# Side-chain substitutions in a helical minibinder against a DUF3240 protein

The surface that the binder covers on its target, a DUF3240 domain-containing protein from Sphingomonadaceae, is largely helical. One helix presents a methionine beside arginines, another offers mostly small side chains flanked by acidic residues, and a loop adds neighbouring arginines. The 84-residue binder lays two helices across this surface.

Target sequence: MADVLLTIHCAPSDATMIARALRDATGVAVHEIGEAVHGHDFGDADTAEQVSGELRRSLLQLLVPQDRVDAALDAARTARRRLPMRWHAVAALASGRIE

Starting binder sequence: HSGFDYEAAFQEVKALYRQVRQAEIDTGEAIVAVQDASPPSDPAAQEALRRLNATLNELDDTHERLDEILLRLEAEIEEERRNQ

The predicted pose of the binder on its target:
Amino acid sequence: MADVLLTIHCAPSDATMIARALRDATGVAVHEIGEAVHGHDFGDADTAEQVSGELRRSLLQLLVPQDRVDAALDAARTARRRLPMRWHAVAALASGRIE
Amino acid sequence: HSGFDYEAAFQEVKALYRQVRQAEIDTGEAIVAVQDASPPSDPAAQEALRRLNATLNELDDTHERLDEILLRLEAEIEEERRNQ
């Protein structure tokens, strides 16, 4: 079974708690990157973000076995508070650690 | 001349919005820090988490109210622009 790169875009105010929930559910490290979002019609933005032009999200990434993706998404759903999350999963051709 | 400066009010509320967003971020980080530092059974940690979650809920409510205020202020600014 191939590993999957799971990517989640979430509200910055939720990122640390979602990352914790993802670690608890999967046992794997979660990488977090702050991101600016560009686009006039980003439908997930709240009103303040739309009128201020300050569209920020946190990108969380983790590599999990494919059969754990649903559990990870359930954990993120439970931890999410404010804004919708966007997610996608991509099959990894290979993965590893180099020392 | 309007007697109320809607643009100035908008900028003040936007500044407050940024502060509340930062406080939500900081509070979420504090919650995780307590969880990471303490056993789940620690009564002091559980009380701290209860208080932090209550604070976070209050910040979230304030955030939603600021969102509504910004929407109304933008509508007033747009109405003034259309009436010039």

All structures and outcomes here come from computational prediction, and none from measurement. Each candidate is made from and compared with the incumbent, the best design so far. Substituted positions always belong to the binder.

## 1. Positions 56 and 60

The first candidate combines L to P at position 56 with D to L at position 60. In the second helix, L56 rests against target R81, while D60 forms a salt bridge with that arginine and touches target R82. The modelled interface deteriorates, and no reliable binding pose emerges. Proline probably disrupts the helix, although its effect is not isolated.

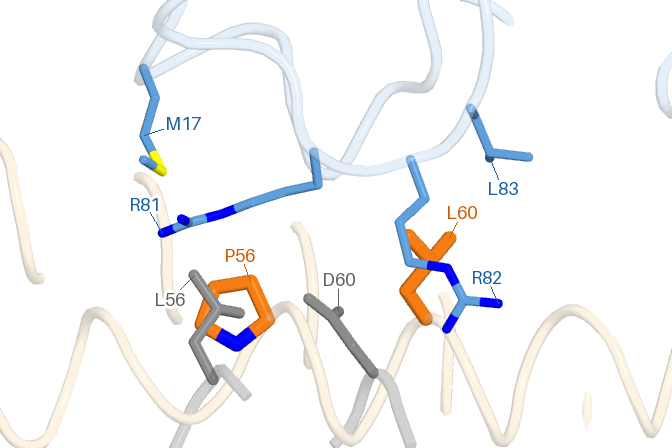
L to P at position 56 and D to L at position 60 near target M17, R81 and R82, with old side chains gray, new ones orange and target residues blue. The close-ups each come from a single predicted structure, whose polar contacts are dashed; only those that persist from model to model count as bonds in the text.

## 2. Positions 35 and 56

Q to W at position 35 replaces a hydrogen-bond partner of target R20, and L to W at position 56 replaces the leucine against target R81. The pair is predicted to be damaging. The binder cannot be placed with confidence, perhaps because one or both indole rings are too bulky.

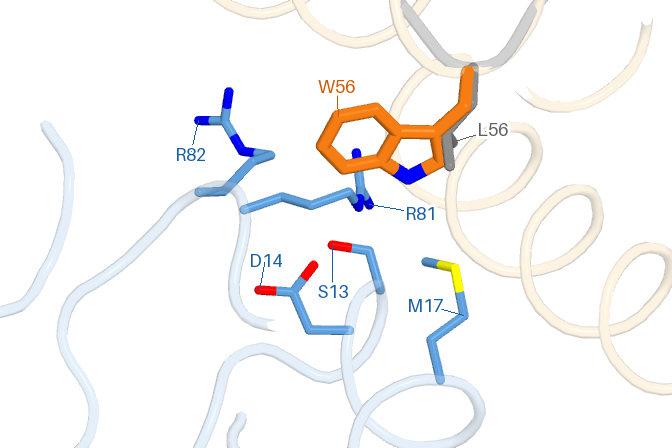
L to W at position 56, overlaid on the incumbent's pose near target M17, R81 and R82.

## 3. Positions 35 and 67

Here Q to Y at position 35 accompanies D to H at position 67. Binder Q35 contacts target R20, while D67 hydrogen-bonds to the backbone of target T47 and A48, close to the like-charged target D46. The modelled interface worsens and the pose becomes uncertain. Either ring may fit poorly where a smaller polar group sat.

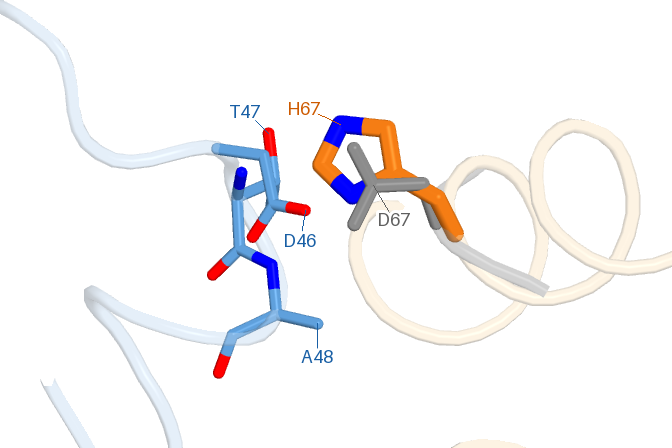
D to H at position 67, overlaid on the incumbent's pose beside target D46, T47 and A48.

## 4. Positions 32 and 35

V to M at position 32 is paired with Q to Y at position 35. Binder V32 nestles among target T16, M17 and R20, sharing the arginine with Q35. The prediction is damaging, with no dependable pose. Enlarging side chains on successive helical turns plausibly crowds this patch.

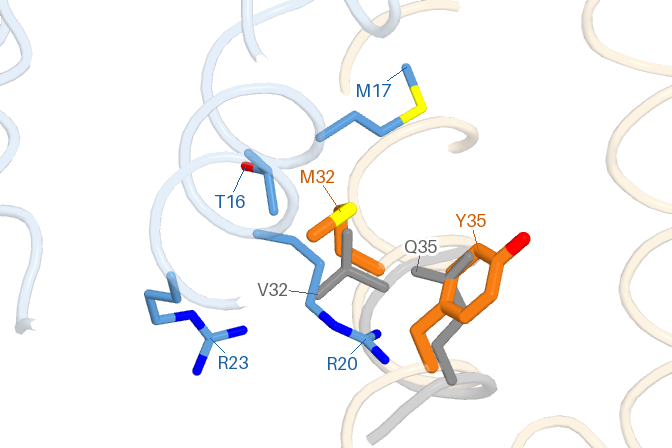
V to M at position 32 and Q to Y at position 35, overlaid on the incumbent's pose near target T16, M17 and R20.

## 5. Positions 64 and 71

This candidate carries E to S at position 64, which has no persistent target contact, and L to F at position 71, which touches target T47. The modelled interface deteriorates. Without a trustworthy pose, a poor fit of the rigid phenyl ring is only a conjecture.

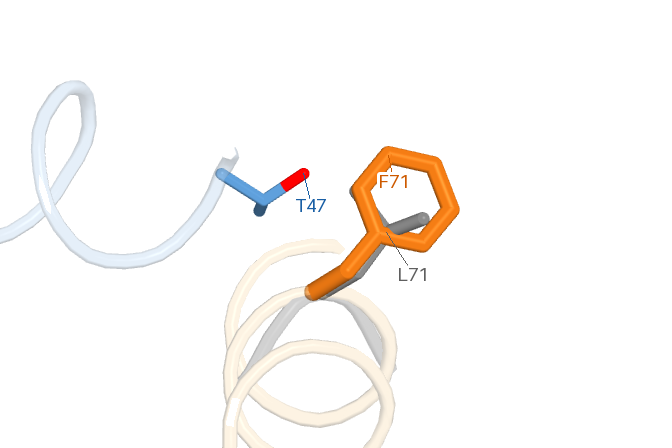
L to F at position 71, overlaid on the incumbent's pose beside target T47.

## 6. Positions 21 and 36

R to Q at position 21 alters a residue that grazes target E54, and D to E at position 36 lengthens an acid paired with target R20 and R23. The pair is predicted to be tolerated, without gain, and is not kept. E36 preserves the salt bridges, suggesting that either acid can serve. Binder Q21 has no lasting contact, and Q35 loses its hold on target R20.

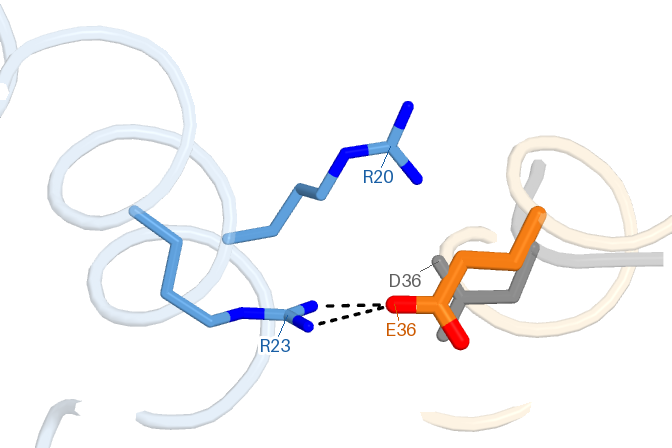
D to E at position 36, with target R20 and R23.

## 7. Positions 14 and 28

K to G at position 14 comes with G to K at position 28. Binder K14 lies against target S52, and G28 only brushes target T16 and M17. Together they are predicted to be damaging, leaving the pose unresolved. Lysine may lack room at position 28, while glycine at 14 may loosen the helix.

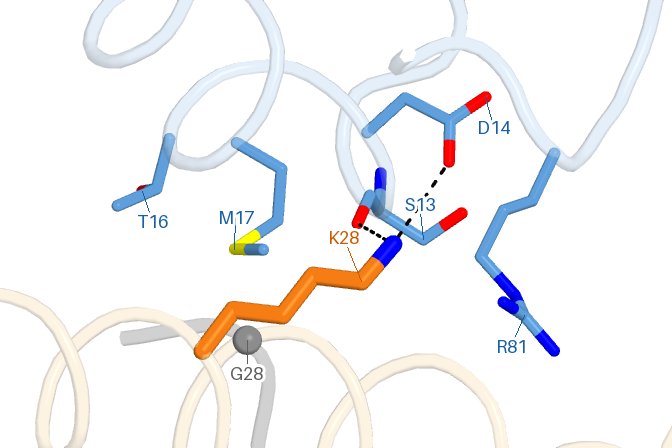
G to K at position 28, near target S13, T16 and M17.

## 8. Positions 17 and 64

Y to F at position 17 removes the hydroxyl from a ring resting on target A48, and E to A at position 64 shortens a side chain without a regular partner. The modelled interface is essentially unchanged, so the starting design remains the incumbent. F17 still meets target A48 and A64 stays unengaged, suggesting that the ring suffices here.

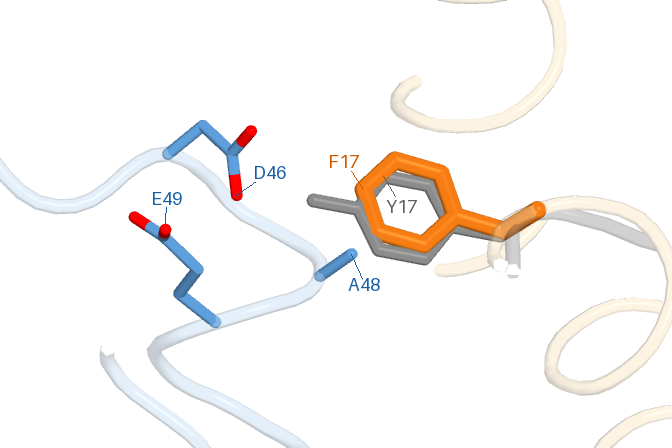
Y to F at position 17, with target D46, A48 and E49.

## 9. Positions 28 and 32

G to F at position 28 and V to T at position 32 both face target T16 and M17, which the glycine skims and the valine presses against. The modelled interface deteriorates, with no credible pose. Phenylalanine could hold the helices apart, and threonine could weaken nonpolar packing.

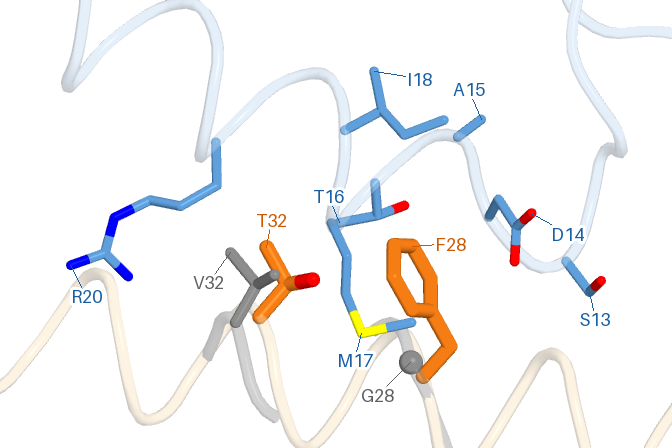
G to F at position 28 and V to T at position 32, overlaid on the incumbent's pose near target T16, M17 and R20.

## 10. Positions 64 and 74

E to D at position 64 shortens the unengaged acid, while E to K at position 74 reverses the charge of a residue touching target V51. The combination is predicted to be advantageous and becomes the incumbent. D64 forms a salt bridge with target R82, against which binder D60 no longer packs, and K74 still meets target V51. The new bridge is a plausible cause, though the charge reversal may contribute.

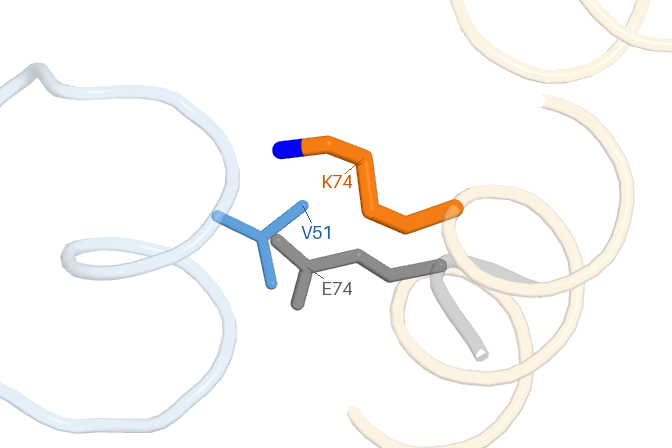
E to K at position 74, with target V51.

## 11. Positions 63 and 67

H to Q at position 63 is combined with D to G at position 67. In the incumbent, H63 hydrogen-bonds to and leans on target R82, and D67 touches target T47 near the acidic target D46. The modelled interface improves greatly, and both substitutions are carried forward.

Q63 only grazes target R82, as G67 does target T47 and A48, but binder D60 regains its packing against target R82 and L71 reaches target V51. Glycine probably relieves charge repulsion and allows a closer approach, although the share due to Q63 is unknown.

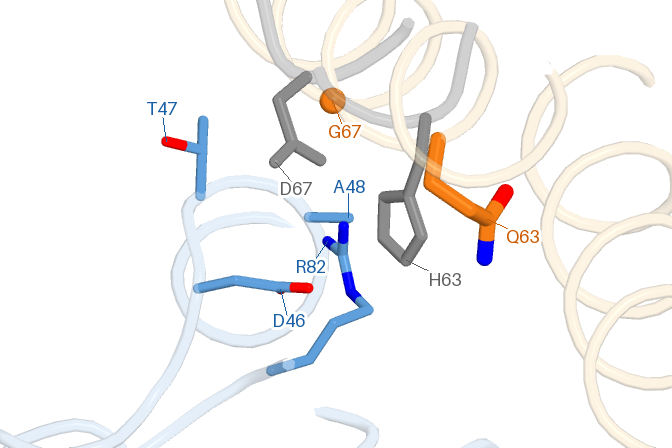
H to Q at position 63 and D to G at position 67, with target D46, T47, A48 and R82.

## 12. Positions 24 and 71

E to D at position 24 shortens a residue against target S13, and L to Y at position 71 enlarges one against target T47 and V51. The result is predicted to be damaging. Those contacts persist and D24 even adds a salt bridge to target R81, so the contacts do not explain the decline.

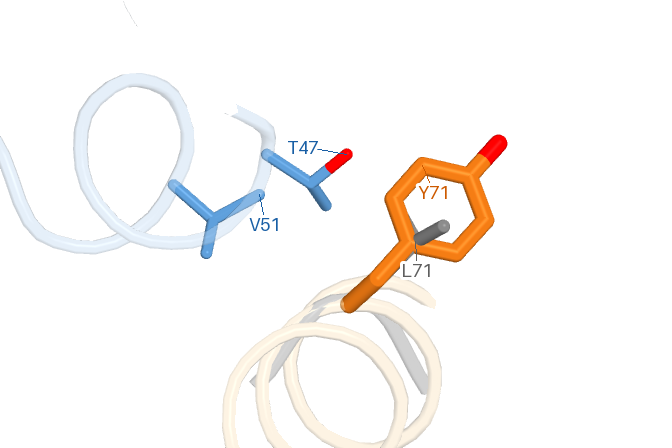
L to Y at position 71, with target T47 and V51.

## 13. Positions 17 and 67

Y to N at position 17 is joined by G to T at position 67. The incumbent's Y17 covers target A48 and hydrogen-bonds to target D46, while G67 skims target T47 and A48. The modelled interface deteriorates. N17 scarcely reaches target A48, T67 presses on target T47 and A48, and binder K74 leaves target V51. Loss of the ring, added bulk at position 67, or both may be responsible.

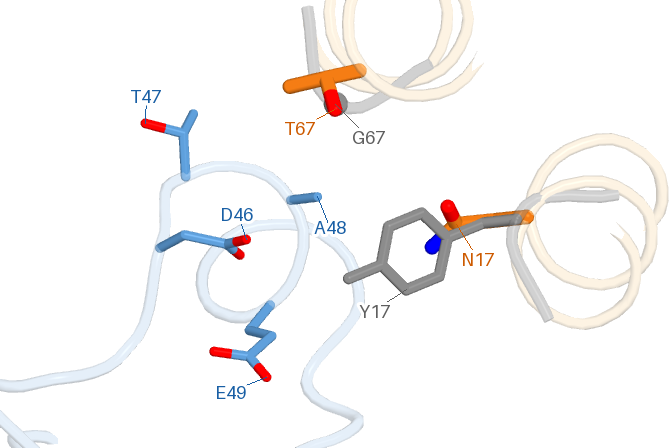
Y to N at position 17 and G to T at position 67, near target D46, T47 and A48.

## 14. Positions 31 and 32

I to L at position 31 and V to E at position 32 alter neighbours that both contact target M17, with V32 also touching target T16 and R20. This candidate is predicted to be severely damaging. L31 retains its contact, but binder E32 and L56 lose the methionine, even as E32 gains a salt bridge to target R23. A carboxylate probably suits this nonpolar site poorly, though an effect of L31 cannot be excluded.

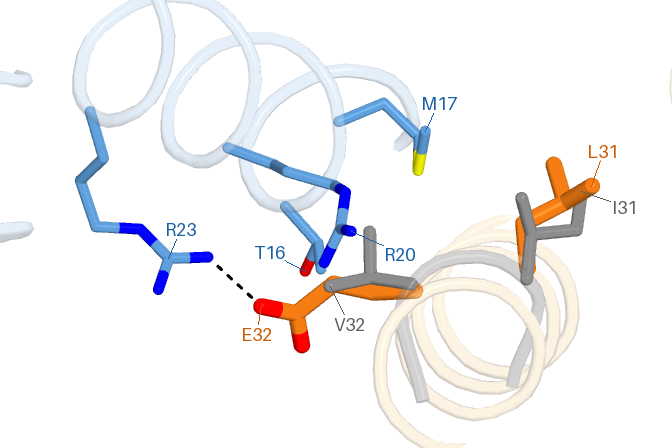
I to L at position 31 and V to E at position 32, with target T16, M17, R20 and R23.

## 15. Positions 29 and 60

E to K at position 29 reverses a charge beside target T16, and D to M at position 60 replaces an acid that bridges target R81 and R82. The modelled interface improves, giving a new incumbent. K29 keeps its contact and M60 lies against both arginines. Hydrogen bonds appear from binder E24, N53 and Q63 to target S13, R81 and R82, respectively. Methionine may suit the arginines' aliphatic stems, but its contribution is not separated from that of K29.

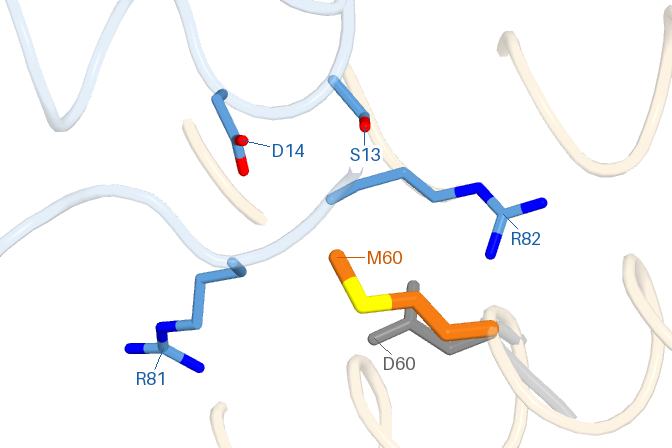
D to M at position 60, with target S13, D14, R81 and R82.

## 16. Positions 63 and 64

Q to W at position 63 and D to W at position 64 replace, respectively, a hydrogen-bond partner and a salt-bridge partner of target R82. The modelled interface deteriorates sharply. Both rings meet target D46 and W63 still touches target R82, but the polar links are gone, as is the hydrogen bond from binder Y17 to target D46. Bulk appears to be a poor exchange for polar pairing here.

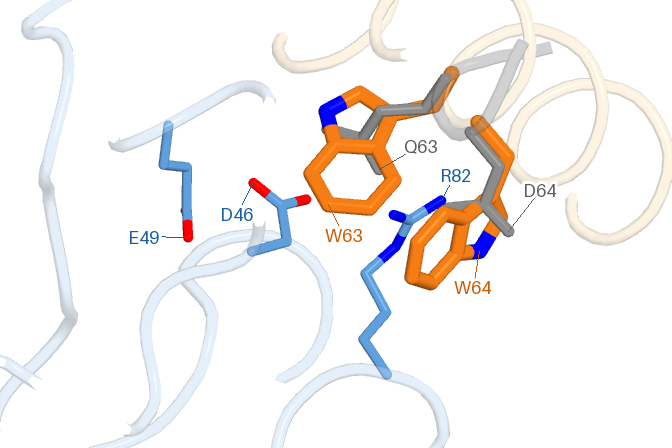
Q to W at position 63 and D to W at position 64, with target D46, E49 and R82.

## The final design and the target's preferences

Candidate 15 is the best overall, with a confidently modelled interface that ranks far above the starting one. It differs from the start by K29, M60, Q63, D64, G67 and K74.

Final binder sequence: HSGFDYEAAFQEVKALYRQVRQAEIDTGKAIVAVQDASPPSDPAAQEALRRLNATLNELMDTQDRLGEILLRLKAEIEEERRNQ

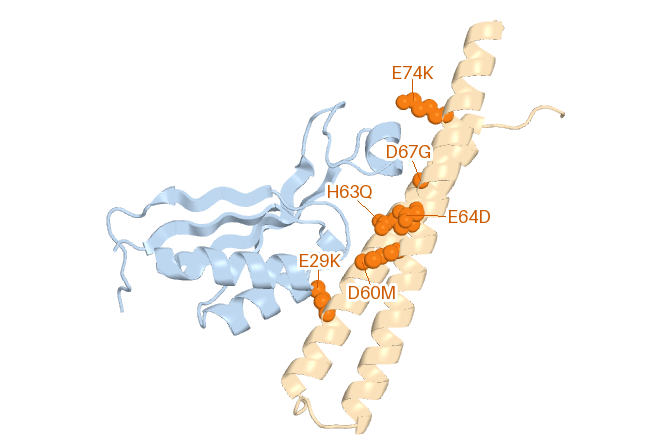
The whole final complex, with the target pale blue, the binder pale orange and side chains that differ from the start as orange spheres.

Because substitutions come in pairs, preferences at single positions remain inferences. Along the binder's first helix, the predictions favor compact nonpolar residues, I31 and V32, against target M17, with glycine at position 28. They also favor glutamine at 35 beside target R20, an acid at 36 for target R20 and R23, and an aromatic ring at 17 over target A48. Binder R18, paired with target E54, and I25, against target P12 and S13, also support the interface but are never varied.

Along the second helix, the predictions favor surrounding target R81 and R82 with nonpolar L56 and M60 and polar N53, Q63 and D64. Near target D46 to V51, they favor glycine at 67, with L70, L71 and K74 supplying the packing. They disfavor designs with proline at 56, a charge at 32, larger residues at 28 or 67, aromatic rings at 35 or 71, or tryptophans at 63 and 64. An added salt bridge does not by itself ensure a better modelled interface.